User: The target is the HTH-type transcriptional regulator/antitoxin HipB from Actinomycetes, and the binder is a nanobody. Residues are numbered sequentially along each chain.
Target: MMHTARLRSPADIGTVLYEARVARGMSQVELAAQTDLPQSTISAVENGMSTIHLRRLLELARATGLTITASWEDDESADGEESADNAESAGATNQRGGDDATRG
Starting nanobody: DVQLVESGGGLVQPGGSLRLSCAASGDTSNIYSMGWYRQAPGKQRELVATIYDRGLEIYADSVKGRFTISRDNAKNTVYLQMNSLRPEDTAVYYCNARVQVRRGNFRQYWGQGTLVTVSS
The structures and outcomes discussed here all come from a structure prediction model; no experiment has tested them. The first candidate changes R to K at position 54, in CDR2, and R to N at position 103, in CDR3. What does the pair do?

Model: In the parent sequence, R54 packs against the target's A11 and hydrogen-bonds to its T15, while R103 has no lasting contact. The candidate is predicted to bind more weakly, so the parent sequence stays. The model doesn't settle on a placement for either new side chain. Lysine keeps the positive charge but has fewer hydrogen-bonding groups than arginine, which may matter at T15. The two edits can't be separated.

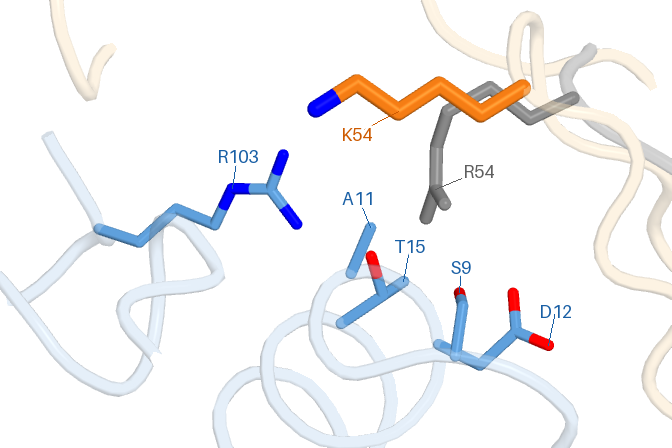
R to K at position 54, with the old side chain gray, the new one orange and target residues, including A11, D12 and T15, blue. The close-ups each come from a single predicted structure, whose polar contacts are dashed; some don't hold up in repeat predictions, and the text doesn't count them.

User: Next, I to L at position 58 in CDR2, with N to W at position 105 in CDR3?

Model: I58 packs on the target's W72, and N105 just grazes D99. With both edits the modelled interface deteriorates, and the parent sequence is kept. No reliable new contacts can be read from the model. Leucine is as greasy as isoleucine, so lost greasiness is not the explanation; tryptophan's bulk might be, but the pair leaves that open.

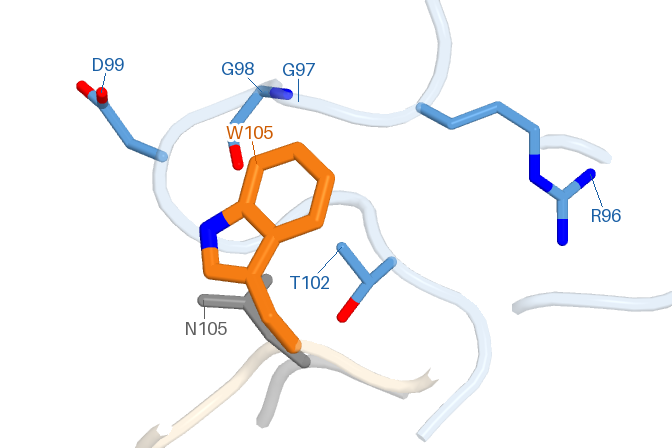
N to W at position 105, the variant laid onto the earlier pose, near target residues R96, D99 and T102.

User: What about a single edit, R to L at position 98 in CDR3?

Model: R98 forms a salt bridge with the target's E19, and leucine can't, having no charge. Even so, the edit is predicted to be tolerated: the candidate comes out about level with the parent sequence, which remains in place. The binder adopts a different pose, with L98 lying loosely near M1, H3 and D74. Perhaps the new pose makes up for the lost charge pair, though these contacts don't show how.

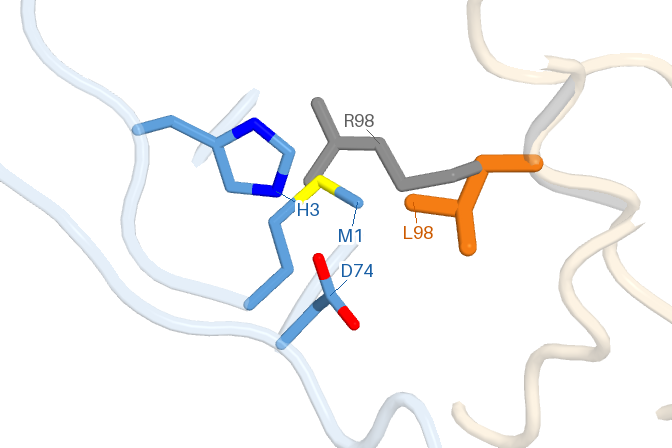
R to L at position 98, the old binder laid onto the new pose, near target residues M1, H3 and D74.

User: Then three edits at once: L to Y at position 56 and I to Y at position 58, both in CDR2, and N to E at position 105 in CDR3?

Model: L56 packs on the target's D12 and T15, I58 on W72, and N105 lightly touches D99. The trio is predicted to be damaging, and the parent sequence stands. None of the three new side chains is placed with confidence. One possible factor is that glutamate brings a negative charge towards the acidic D99, but the two bulkier, more polar tyrosines could be equally to blame.

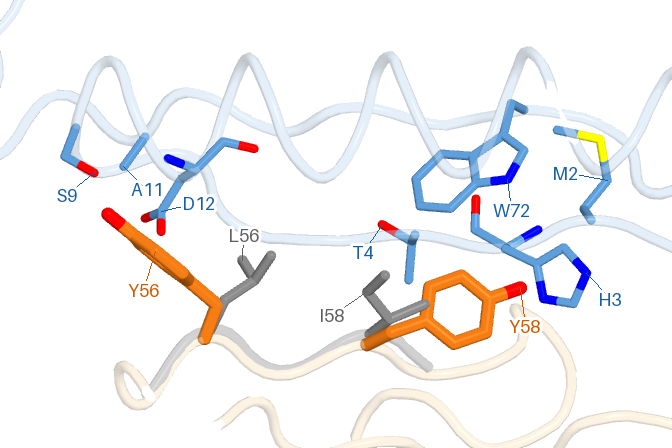
L to Y at position 56 and I to Y at position 58, the variant laid onto the earlier pose, near target residues D12, H3 and W72.

User: And Y to N at position 52 in CDR2, by itself?

Model: Y52 packs against the target's T15 and E19 and also hydrogen-bonds to E19. Replacing it is predicted to weaken binding, and here the effect belongs to one edit. The parent sequence is retained. The model gives no dependable position for N52. Asparagine is polar but small and has no aromatic ring, so it probably can't cover the same surface.

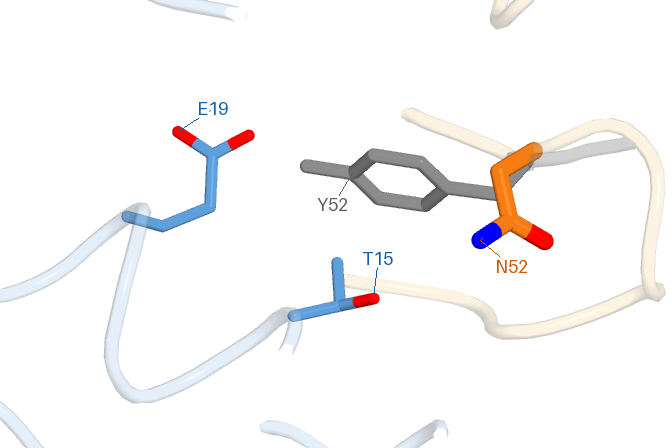
Y to N at position 52, the variant laid onto the earlier pose, near target residues T15 and E19.

User: Now two CDR3 edits, G to H at position 104 and Q to K at position 108?

Model: G104 has no steady contact, and Q108 only brushes the target's R103. This candidate is predicted to bind more tightly, so both edits carry forward into a new parent sequence. The pose shifts, H104 now packs on the target's Y18, and K108 has no steady contact. An aromatic histidine ring against an aromatic tyrosine is a plausible source of the gain, though K108's share is unknown.

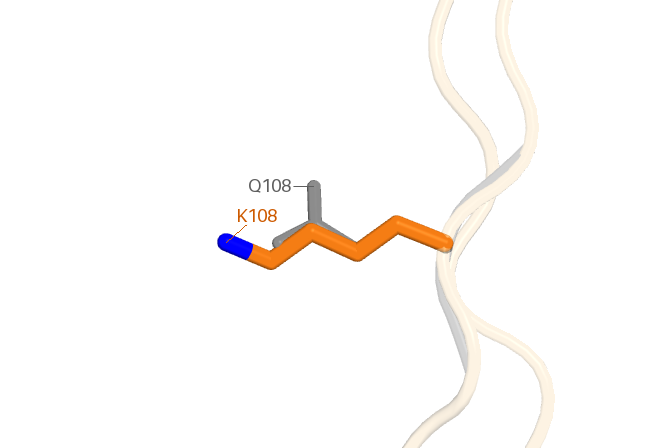
Q to K at position 108, the old binder laid onto the new pose, with no target residue close enough to be drawn.

User: From that parent sequence, how does R to H at position 54 in CDR2 fare?

Model: R54 packs on the target's A11, and its side chain hydrogen-bonds to the backbone of A11 and to T15. With histidine the modelled interface improves, and the edit joins the parent sequence. H54 packs on both A11 and T15 and keeps a hydrogen bond to T15, while the one to A11's backbone is gone. Histidine's ring is both flat and polar, which may let it do two jobs at T15.

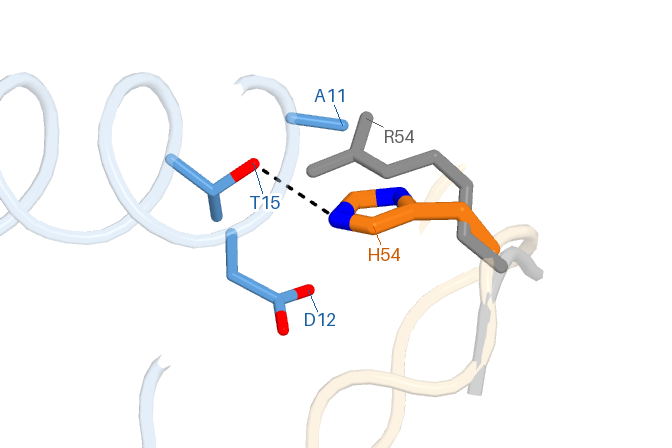
R to H at position 54, the old binder laid onto the new pose, near target residues A11, D12 and T15.

User: What if CDR2 takes Y to K at position 52 and L to I at position 56?

Model: Y52 packs on T15 and E19 and hydrogen-bonds to E19; L56 packs on the target's D12, T15 and V16. The pair is predicted to bind much more weakly, so neither edit is kept. The model commits to no placement for either residue. A positive lysine might be expected to suit the acidic E19, but it has no ring to replace tyrosine's packing. Isoleucine's part can't be isolated.

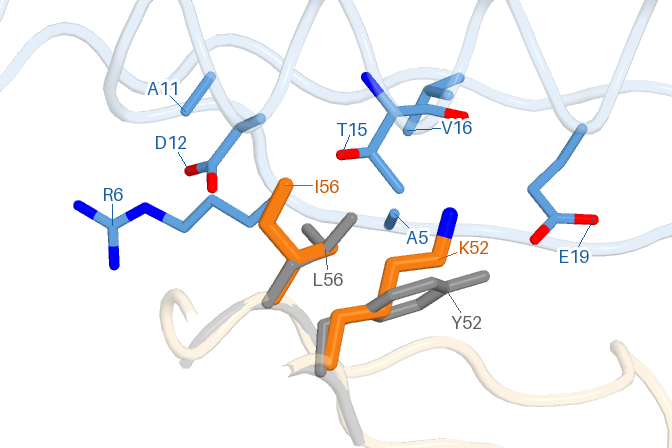
L to I at position 56 and Y to K at position 52, the variant laid onto the earlier pose, near target residues D12, T15, V16 and E19.

User: And Y to S at position 52 together with I to G at position 58, again in CDR2?

Model: These edits remove the tyrosine that packs on and hydrogen-bonds to E19, and the isoleucine that packs on W72. The result is predicted to be severely damaging, and the parent sequence is unchanged. No trustworthy new contacts emerge. Both replacements are far smaller, so a loss of packing surface is the likely theme, without saying which position matters more.

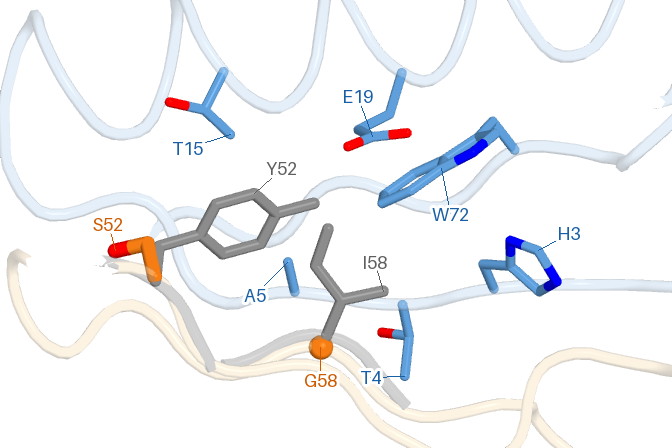
I to G at position 58 and Y to S at position 52, the variant laid onto the earlier pose, near target residues T15, E19 and W72.

User: Consider a milder edit at 52, Y to F, along with I to Q at position 58 and F to N at position 106 in CDR3.

Model: Besides the contacts of Y52 and I58, this changes F106, which packs on the target's Y18. The modelled interface deteriorates sharply, and the parent sequence stays. F52 still packs on T15 and E19 but loses the hydrogen bond. Q58 still packs on W72 and gains a hydrogen bond to H3, while N106 merely skims Y18 and D85. As the pose shifts, L56 gains packing on A5 and K64 loses its packing on T4. Swapping greasy residues for polar ones probably costs more than the new bond returns, but three edits are mixed here.

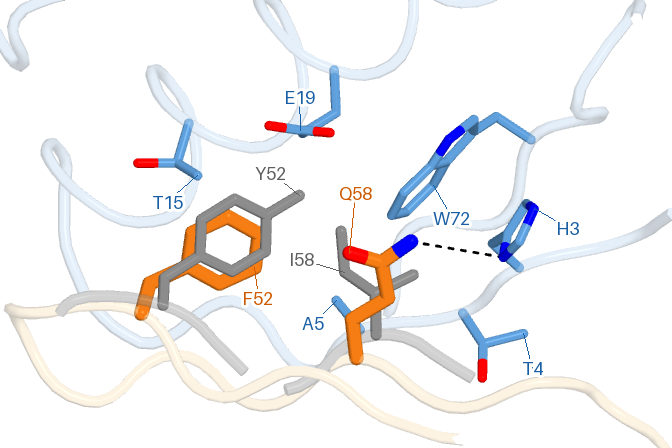
I to Q at position 58 and Y to F at position 52, near target residues H3, T15, E19 and W72.

User: How about Y to N at position 32 in CDR1, Y to R at position 52 and R to N at position 102 in CDR3?

Model: Y32 only grazes the target's T15, Y52 has its packing and hydrogen bond at E19, and R102 makes no steady contact. Together the edits are predicted to weaken binding greatly, and none is adopted. The new side chains have no well-defined positions. As with lysine, arginine's charge looks suited to E19, yet it apparently doesn't make up for the ring, if position 52 is indeed the main cause.

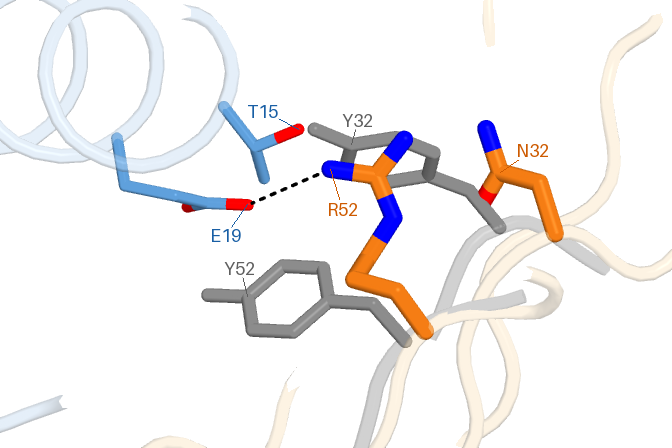
Y to R at position 52 and Y to N at position 32, near target residues T15 and E19.

User: Suppose H becomes N at position 54, H becomes S at position 104 and K becomes N at position 108?

Model: H54 packs on A11 and T15 and hydrogen-bonds to T15. In this parent pose H104 lies only loosely near the target's Y18, E46 and N47, and K108 near E82 and S83. The candidate is predicted to bind far more weakly, leaving the parent sequence as it was. The pose moves: N54 has only loose contacts around A11, D12 and T15, S104 grazes the target's R103, and N108 sits near A84, N86 and A87. Losing two histidine rings may explain much of this, but the edits came together.

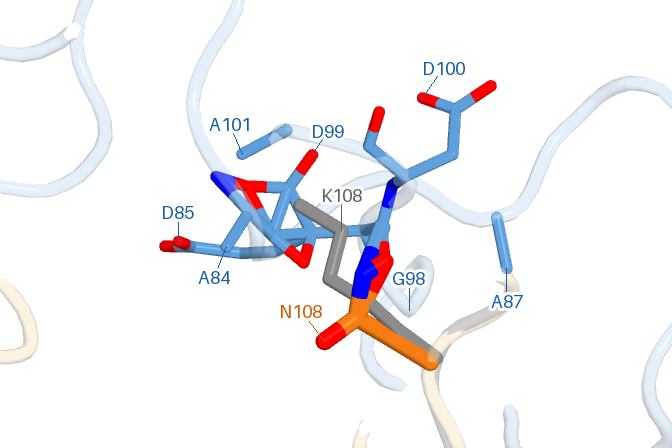
K to N at position 108, the old binder laid onto the new pose, near target residues A84, D85, A87 and D99.

User: Next, S to N at position 33 in CDR1, I to V at position 58 in CDR2 and N to V at position 105 in CDR3?

Model: Of the three, only I58 has a steady contact, with W72. The trio is predicted to be advantageous, and all three edits enter the parent sequence. After a shift in pose, V58 packs on both H3 and W72, while N33 and V105 still make no steady contact. Valine stays greasy in a smaller frame, which may suit this spot, but the gain can't be assigned to it alone.

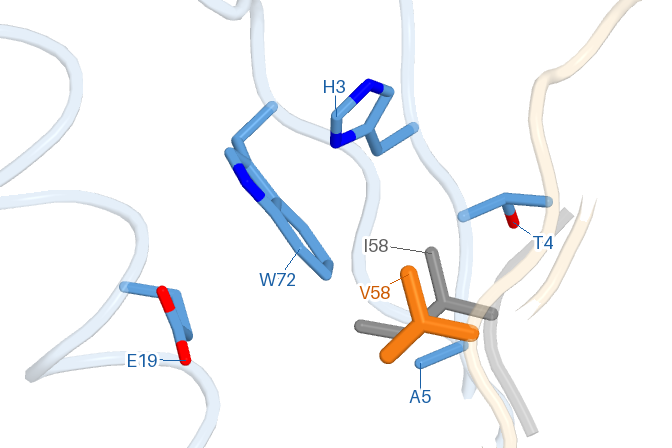
I to V at position 58, near target residues H3, T4, E19 and W72.

User: On this parent sequence, what do Y to W at position 52 and V to I at position 101, in CDR3, do?

Model: Y52 has its usual packing on T15 and E19 plus the hydrogen bond to E19; V101 has no steady contact. The pair is predicted to bind more weakly and isn't carried forward. W52 still packs on T15 and E19, but its hydrogen bond is missing. I101 remains without contact, and R98 gains a salt bridge with the target's E82 in the shifted pose. The lost bond at E19 is a reasonable suspect, since an aromatic ring is still there.

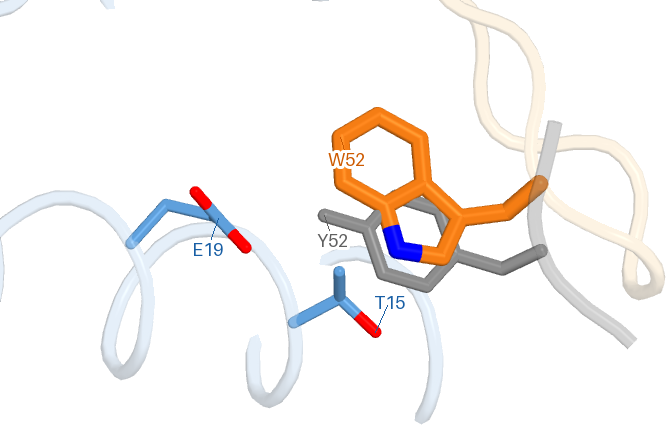
Y to W at position 52, near target residues T15 and E19.

User: And Y to F at position 52 with H to N at position 54 and K to N at position 108?

Model: In the current parent sequence H54 packs on A11 and T15 and hydrogen-bonds to both D12 and T15, and K108 skims D85. The three edits are predicted to be highly damaging, so the parent sequence holds. F52 keeps its packing without the hydrogen bond to E19, N54 retains only a hydrogen bond to T15, and N108 just grazes N86. Asparagine's smaller side chain probably can't pack as histidine does, though the trio hides each edit's share.

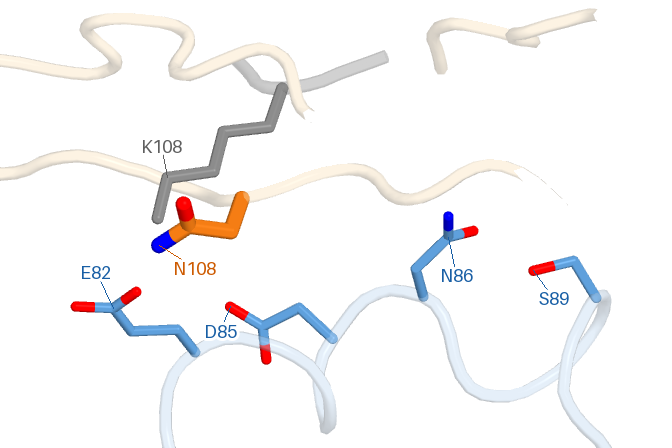
K to N at position 108, near target residues E82, D85, N86 and S89.

User: What happens with H to N at position 54, R to N at position 98 and H to T at position 104?

Model: This touches three contacts: H54's at A11, D12 and T15, R98's salt bridge with E19, and H104's packing on Y18. The modelled interface worsens drastically, and all three edits are dropped. N54 only brushes A11, D12 and T15, N98 has no steady contact, and T104 lies loosely near E88, S89 and G91. Neutral asparagine can't form a salt bridge, which may contribute alongside the two lost rings.

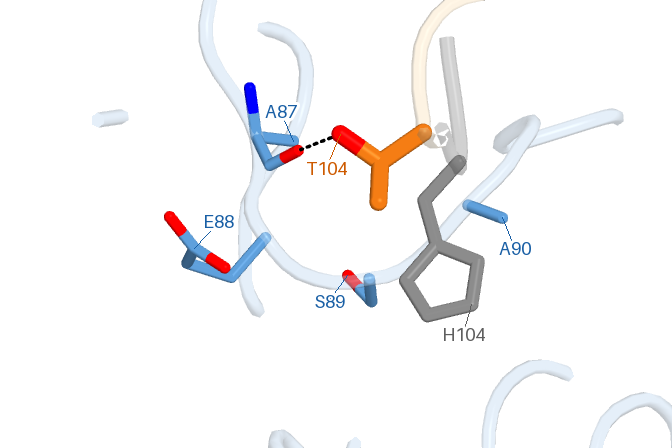
H to T at position 104, the old binder laid onto the new pose, near target residues A87, E88, S89 and A90.

User: Two more CDR3 edits: R to H at position 103 and F to V at position 106?

Model: R103 hydrogen-bonds to the target's S43, and F106 packs on Y18. The candidate is predicted to bind less tightly than the parent sequence, which is kept. In the shifted pose H103 only grazes S89 and G91, and V106 has no steady contact. Valine is greasy but lacks a ring and is smaller than phenylalanine, a likely handicap beside Y18. H103's effect isn't isolated.

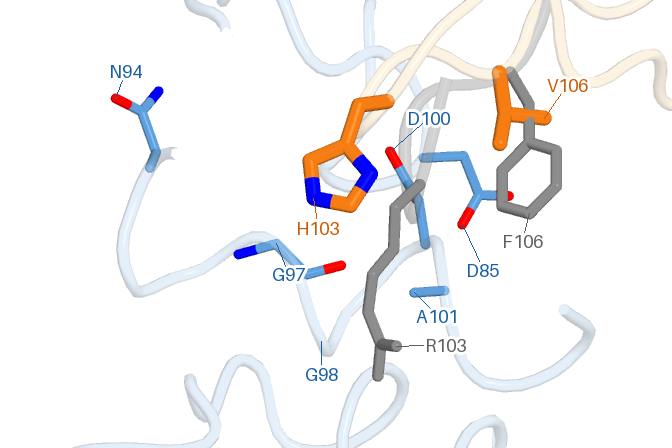
F to V at position 106 and R to H at position 103, the old binder laid onto the new pose, near target residues D85, N94 and D100.

User: How does V to M at position 58 do, paired with R to A at position 107 in CDR3?

Model: V58 packs on H3 and W72, and R107 has no steady contact. The pair is predicted to be damaging, and V58 and R107 both stay. Yet M58 packs on the same two target residues, and A107 has no steady contact either. The pose shifts, but the listed contacts don't explain the loss.

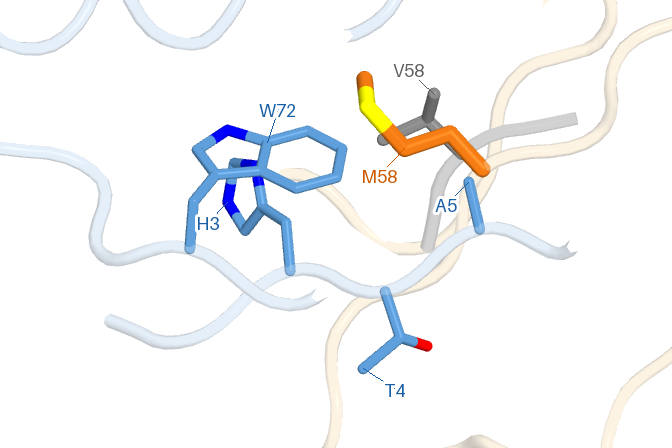
V to M at position 58, near target residues H3, T4, A5 and W72.

User: And L to Y at position 56, Y to R at position 59, both in CDR2, and F to A at position 106?

Model: L56 packs on D12, T15 and V16, Y59 shares a backbone-to-backbone hydrogen bond with the target's T4, and F106 packs on Y18. The trio is predicted to bind much more weakly, so the parent sequence is untouched. The model offers no reliable placement for the new residues. Alanine is too small to replace phenylalanine's packing, which may be part of the cause.

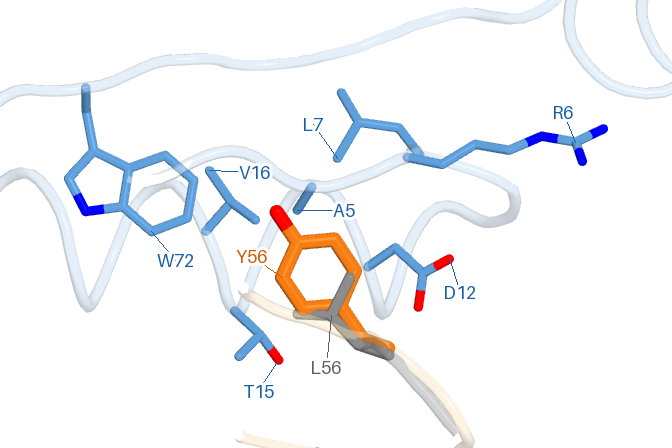
L to Y at position 56, the variant laid onto the earlier pose, near target residues D12, T15, V16 and W72.

User: Which sequence is best overall?

Model: The best is the parent sequence carrying S33N, R54H, I58V, G104H, N105V and Q108K, predicted to bind far more tightly than the starting nanobody.
Best design: DVQLVESGGGLVQPGGSLRLSCAASGDTSNIYNMGWYRQAPGKQRELVATIYDHGLEVYADSVKGRFTISRDNAKNTVYLQMNSLRPEDTAVYYCNARVQVRRHVFRKYWGQGTLVTVSS

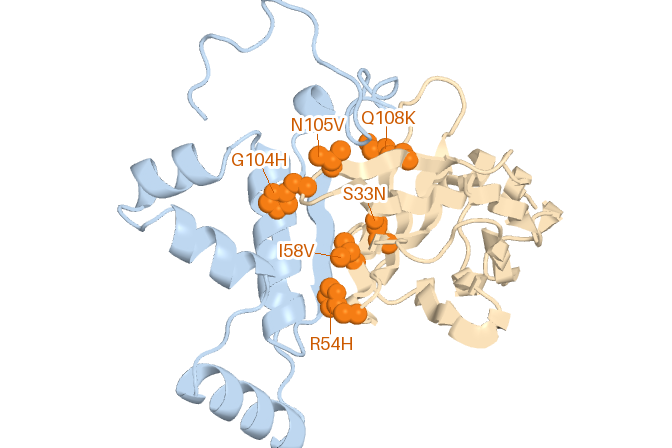
The whole final complex, target pale blue and binder pale orange, with the side chains that differ from the start as orange spheres.

User: So what does this target want from a binder?

Model: The predictions favor a CDR2 that covers the target's A11 to E19 stretch. Position 52 wants tyrosine, with both its ring and its hydrogen bond to E19: asparagine alone is worse, and every other replacement sits in a losing combination. Position 54 favors histidine, which beats arginine in a direct comparison. Leucine at 56 and a compact greasy residue at 58, valine or isoleucine, look suitable beside V16 and W72 respectively.

In CDR3, aromatic residues at 104 and 106 suit Y18. Arginine at 98 pairs with E19, but leucine there is roughly neutral in the starting design, so the charge looks useful rather than essential. R103's bond to S43 is never tested alone.

Along the target's first strand, Y59 and D61 make backbone hydrogen bonds with T4 and M2, while E46, L47 and K64 pack on M1, H3 and T4. Apart from Y59, changed once within a trio, these go untested, so keeping them is the cautious choice.

What to avoid, on these predictions, is small or polar replacements at 52, 58 and 106, asparagine at 54, and serine or threonine at 104. Most of that evidence comes from combined edits, so it is guidance, not proof for each position.